Reading an antibody interface on a cofactor biosynthesis domain

The target was a dinitrogenase iron-molybdenum cofactor biosynthesis domain-containing protein from Spirochaetota, possibly represented here by a single domain. The binder was an antibody Fv, with residues numbered sequentially along each chain.

Target sequence: MIRAIATDDKLTVSKVFGRARYFAIFKGDDSEPTFLEGTYAAEHGAGTGAAALLAGQGVQEAIGPEFGPKAQEALIQVGIALTIAKAGTSFAELVQR

Starting Fv: VH: EVQLQQSGAELVRPGALVKLSCKASGFGTWIRKIHWVKQRPEQGLELIGWINLSSLKTIYDPKFQDKASITADTSSNTAYLQLSSLTSEDTAVYYCARRGVYSLAYWGQGTTLTVSS VL: DIKMTQSPSSMSASLGESVTITCKASRDIDGYVSWYQQKPWKSPKTLIYYASTLADGVPSRFSGSGSGQDYSLTISSLESDDTATYYCLQTQSKLVTFGSGTKLELK

The target's site combined a largely hydrophobic patch (strand residues I5, F26 and I63, helix residues F91 and V95), a loop carrying K10 and L11, and an acidic loop running from D29 to P33. Initially VH W30 and V101 occupied the patch, VH Y102 and VL Y50 met K10 and L11, and all three VH CDRs reached the acidic loop.

Nothing was measured: the structures were computed, and every effect on binding was judged from a model's assessment of the predicted interface. Each trial was compared with the reference, the best design up to that point.

Trial 1 changed VH F to A at position 27 and V to N at position 101, and was predicted to impair binding greatly. No reliable pose emerged. F27, in CDR-H1, had only grazed target Q96, whereas V101, in CDR-H3, had rested against target F26, P33, F91 and V95. A polar amide probably suited that greasy surface poorly, although losing F27 could also have unsettled its loop.

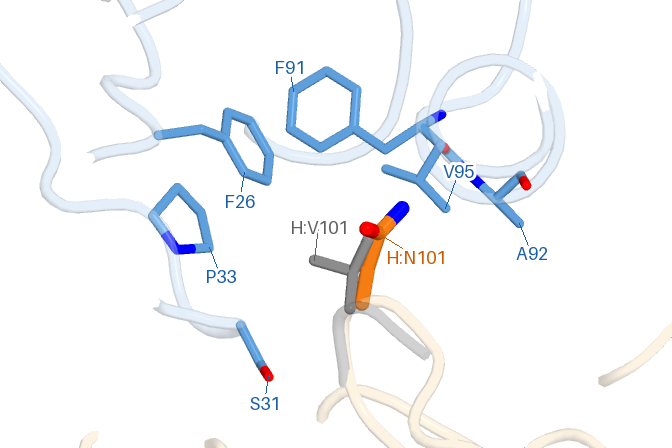
VH V to N at position 101, overlaid on the earlier pose near target F26, F91 and V95, with the old side chain gray, the new orange and target residues blue. Dashes in these pictures mark polar contacts in a single prediction; a bond that most other predictions lack is treated as absent in the text.

Trial 2 changed VH R to F at position 99 and G to N at position 100. By the model, this design was far more likely to bind, and it became the reference. F99 gave up arginine's salt bridge to target E32 but lay against S31 and E32, while N100 reached target A92, which glycine had not. VH Y102 and VL T91 gained hydrogen bonds to E32, perhaps compensating for the bridge. Neither change could be credited alone.

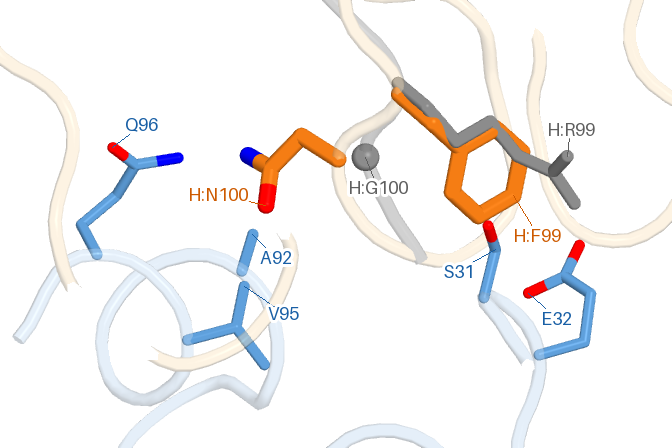
VH R to F at position 99 and G to N at position 100, with target S31, E32 and A92.

Trial 3 changed VH N to V at position 100 and VL Y to Q at position 50, with a large predicted impairment of binding. V100 kept target A92 and added V95, but Q50, in CDR-L2, held only L11 where tyrosine had also covered K10. The backbone hydrogen bond from VH Y102 to target E32 disappeared too. Either change could have been responsible, and both were dropped.

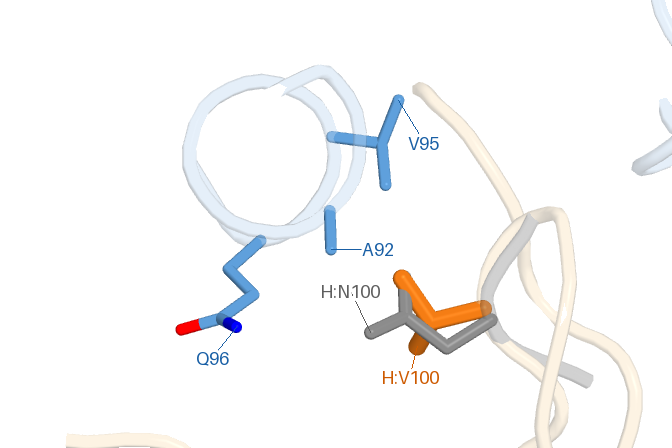
VH N to V at position 100, with target A92, V95 and Q96.

In trial 4, VH N to S at position 52 was predicted to improve binding and was carried forward. Both side chains at this CDR-H2 position hydrogen-bonded to target D29. With serine, VH I31 also touched D29 and VH R32 formed a backbone hydrogen bond to it, suggesting that the smaller donor let the acidic loop settle closer.

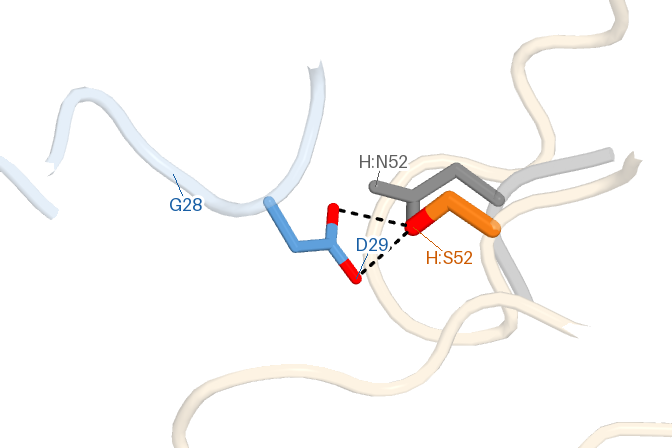
VH N to S at position 52, with target G28 and D29.

Trial 5 made three VH changes: G to N at position 28, R to F at position 32 and Y to R at position 102. The model found binding much less likely and gave no dependable pose. G28 had been peripheral, and R32 had bonded to target D29 through backbone. Y102 had more to lose, having touched target L11, P33 and F91 and hydrogen-bonded with K10 and E32, but its share of the damage was not isolated.

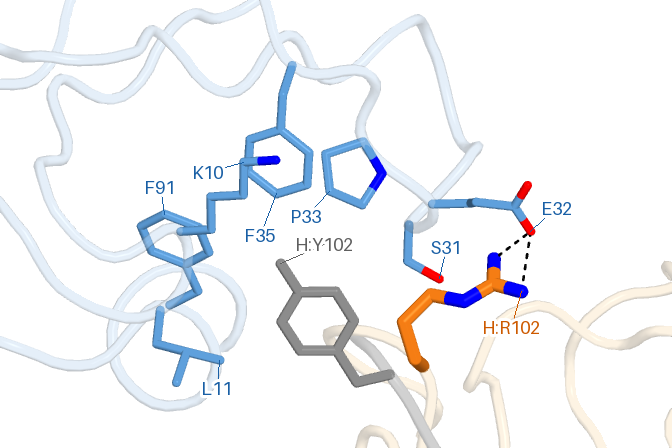
VH Y to R at position 102, with target K10, L11, E32, P33 and F91.

Trial 6 changed VH F to S at position 99 and VL V to L at position 33, leaving predicted binding essentially unchanged, so the reference stayed. Serine lost the ring's contact with target E32, and VL position 33 made no lasting target contact either way. Nearby VH residues traded contacts with target D29 for others with S31 and V95. The ring at position 99 appeared dispensable.

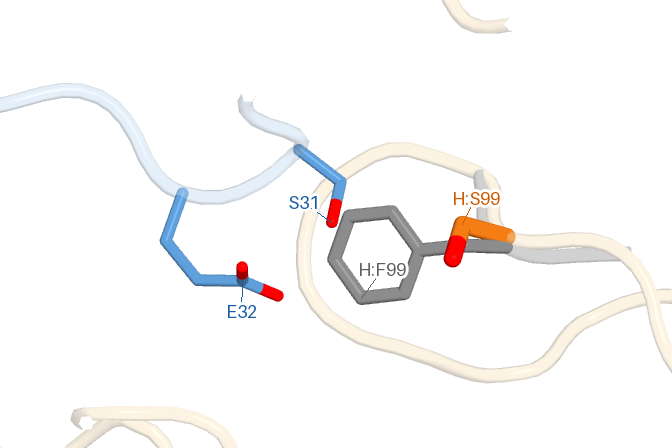
VH F to S at position 99, with target S31 and E32.

Trial 7 changed only VL Y to Q at position 50, and was predicted to impair binding severely. Glutamine again kept target L11 but lost K10, and CDR-H1 lost contacts with target D29 and R97. A flat ring can shelter both a leucine and the aliphatic stem of a lysine, which a flexible amide presumably could not. This change might alone have explained trial 3.

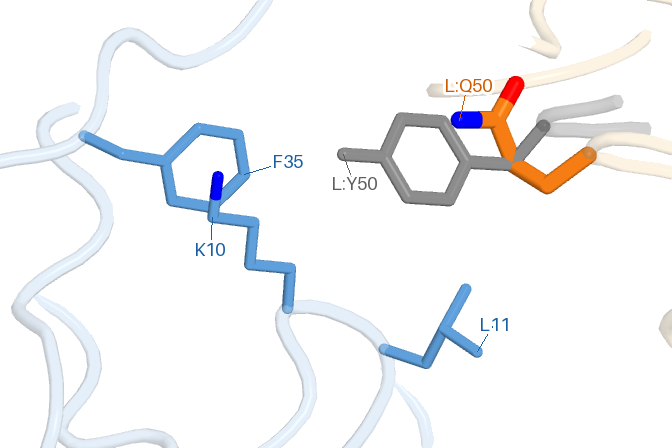
VL Y to Q at position 50, with target K10, L11 and F35.

With VH Y to R at position 102 as its sole change, trial 8 was far less likely to bind, by the model. No credible pose remained. Tyrosine had combined hydrophobic packing with hydrogen bonding, while arginine would have brought a charge beside target L11, P33 and F91, and near the like-charged K10. That mismatch could also have sufficed in trial 5.

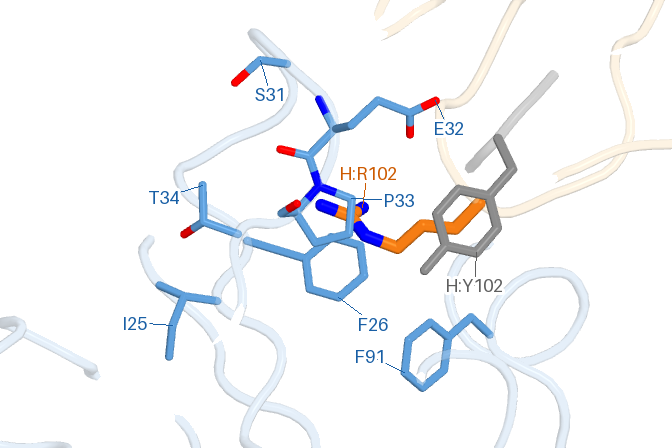
VH Y to R at position 102, overlaid on the earlier pose near target E32, P33 and F91.

Trial 9 changed VH T to R at position 29, VH F to S at position 99 and VL Y to R at position 32. Together they were predicted to improve binding, giving a new reference. VL R32, in CDR-L1, turned tyrosine's packing against target E32 into a salt bridge and kept the hydrogen bond to the P33 backbone. VH S99 merely brushed target S31, and VH R29 lost a backbone hydrogen bond with target R97 and sat near the like-charged R3. The salt bridge was the most plausible benefit, though it was not tested separately.

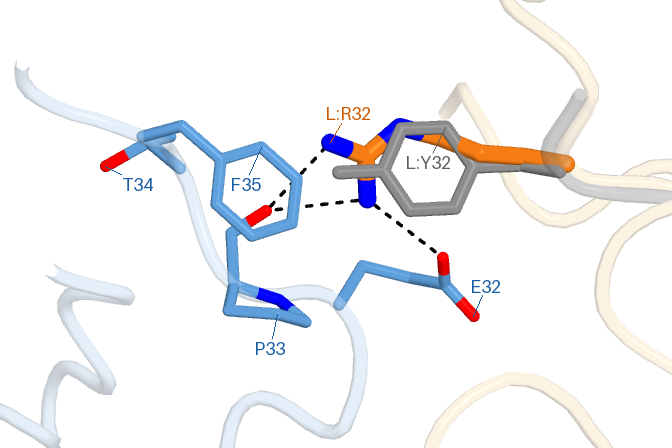
VL Y to R at position 32, with target E32 and P33.

Trial 10 applied VL Y to Q at position 50 to this reference, and the model again made binding much less likely. Glutamine hardly reached target K10 or L11, and VH R32, S52 and S54 lost contacts with target D29. The new salt bridge evidently did not make up for the missing ring.

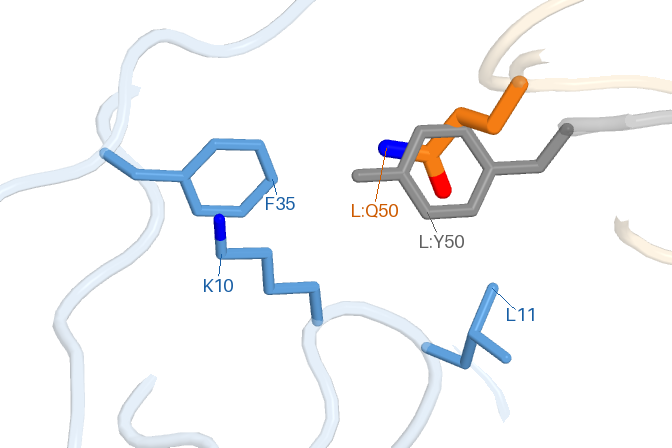
VL Y to Q at position 50, with target K10 and L11.

In trial 11, VL Y to E at framework position 49 was predicted to impair binding. Tyrosine had only skimmed target L11 and A92, and glutamate made no steady contact. Such slight contacts explained little, but VH hold on target D29 and D30 also loosened, hinting that Y49 supported the pose indirectly.

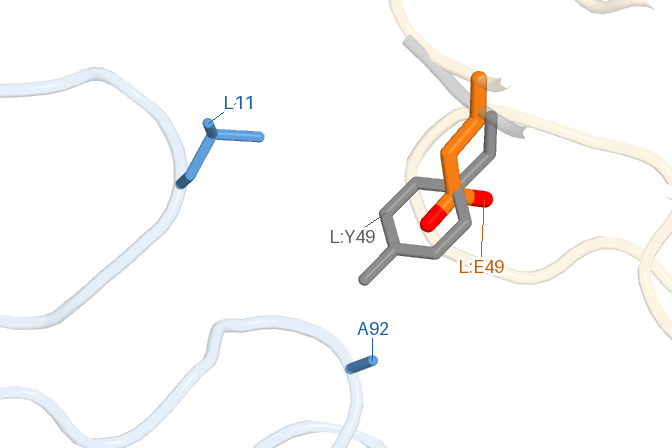
VL Y to E at position 49, with target L11 and A92.

Trial 12 changed VH W to E at position 30 and VL R to M at position 32. A large impairment of binding was predicted, with no trustworthy pose. W30 had spread across target R3, I5, F26, I63 and V95, a mostly nonpolar surface ill suited to a carboxylate. Methionine, being uncharged, could not keep the salt bridge to target E32.

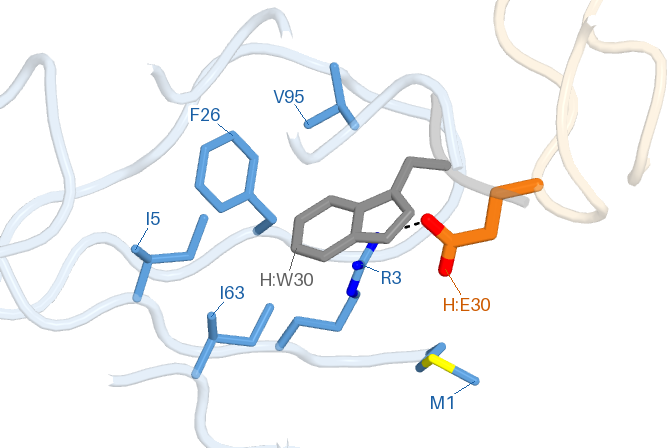
VH W to E at position 30, with target R3, I5, F26, I63 and V95.

Trial 13 changed VL Y to F at position 49 and Y to A at position 50, and was far less likely to bind, by the model. F49 still skimmed target L11, while A50 lost K10 and scarcely reached L11. Given the glutamine results, removing the ring at position 50 was the likelier cause.

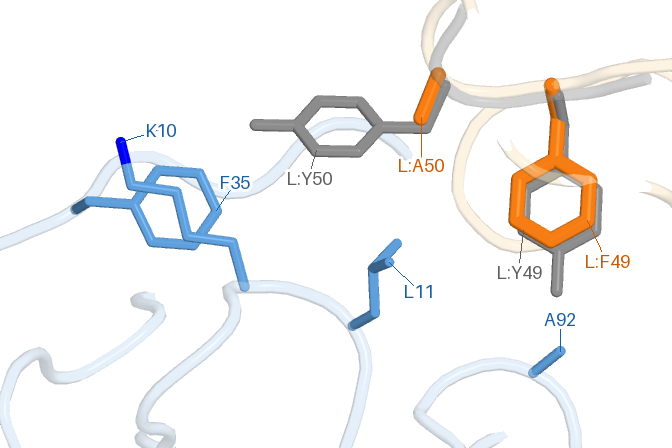
VL Y to F at position 49 and Y to A at position 50, with target K10, L11 and A92.

Trial 14, VL Y to F at position 50, made no appreciable difference to predicted binding, and the reference was retained. Phenylalanine covered target K10 and L11 just as tyrosine had. Set beside glutamine and alanine, this implied that the ring mattered and the hydroxyl did not.

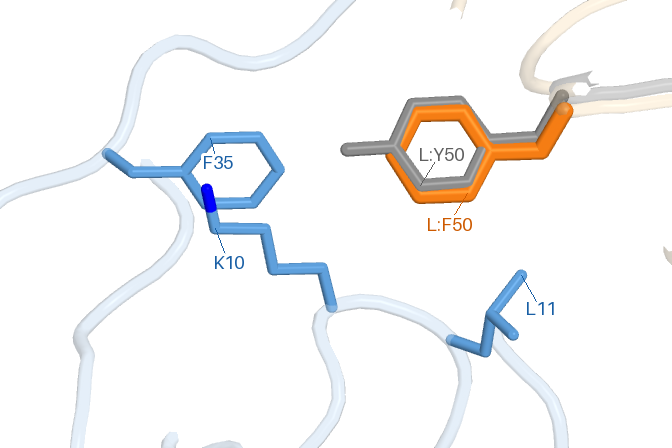
VL Y to F at position 50, with target K10, L11 and F35.

Trial 15 changed VH R to L at position 32, V to A at position 101 and Y to H at position 102, and was predicted to impair binding heavily. L32 lost the backbone hydrogen bond to target D29. A101 kept target F26 but not F91 or V95, and H102 kept only L11, without tyrosine's hydrogen bonds. The smaller CDR-H3 side chains probably underfilled the site, although the three effects could not be separated.

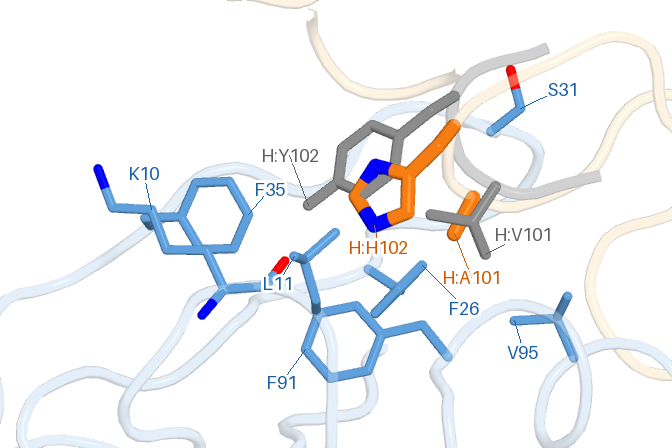
VH V to A at position 101 and Y to H at position 102, with target L11, F26, F91 and V95.

Trial 16 changed VH W to E at position 30 alone, and the model judged binding less likely. Glutamate left the hydrophobic patch and only grazed target D29, V95 and Q96. A new salt bridge between VH K33 and target D30 apparently did not compensate. The loss was milder than in trial 12, suggesting that removing VL R32 had added to the damage there.

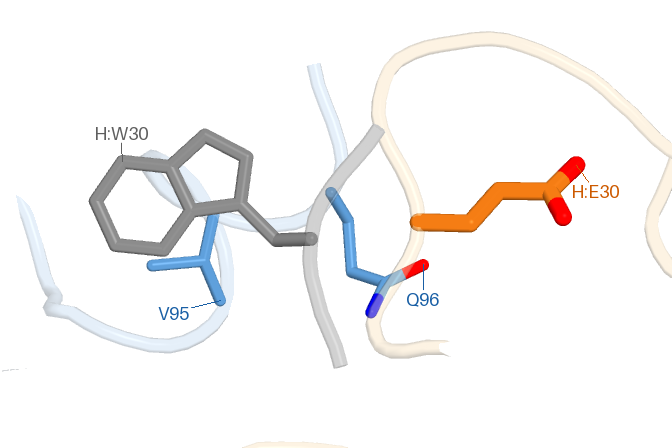
VH W to E at position 30, with the old binder overlaid on the new pose near target V95 and Q96.

The best design was that of trial 9, with a confidently modelled interface and far better predicted binding than the start. It carried VH R29, S52, S99 and N100, and VL R32.

Final Fv: VH: EVQLQQSGAELVRPGALVKLSCKASGFGRWIRKIHWVKQRPEQGLELIGWISLSSLKTIYDPKFQDKASITADTSSNTAYLQLSSLTSEDTAVYYCARSNVYSLAYWGQGTTLTVSS VL: DIKMTQSPSSMSASLGESVTITCKASRDIDGRVSWYQQKPWKSPKTLIYYASTLADGVPSRFSGSGSGQDYSLTISSLESDDTATYYCLQTQSKLVTFGSGTKLELK

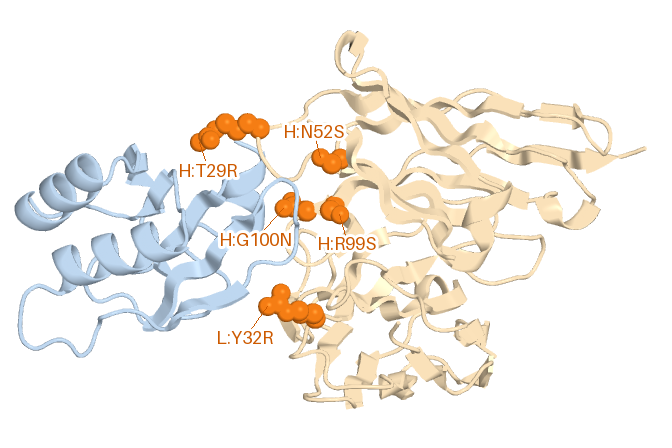
The final complex, with the target pale blue, the binder pale orange and side chains differing from the start as orange spheres.

For this target, the predictions favored aromatic side chains at three positions: tryptophan at VH 30 over the hydrophobic patch, tyrosine at VH 102 between target L11 and P33, and tyrosine or phenylalanine at VL 50 against target K10 and L11. Along the acidic loop, they favored a small hydrogen-bond donor at VH 52 for target D29. With less certainty, since these were only changed alongside others, they favored valine at VH 101, asparagine at VH 100 and arginine at VL 32 facing target E32. VH 99 tolerated either serine or phenylalanine. The predictions argued against charged replacements at VH 30, VH 102 or VL 49, against shrinking the hydrophobic tip of CDR-H3, and against giving up the ring at VL 50.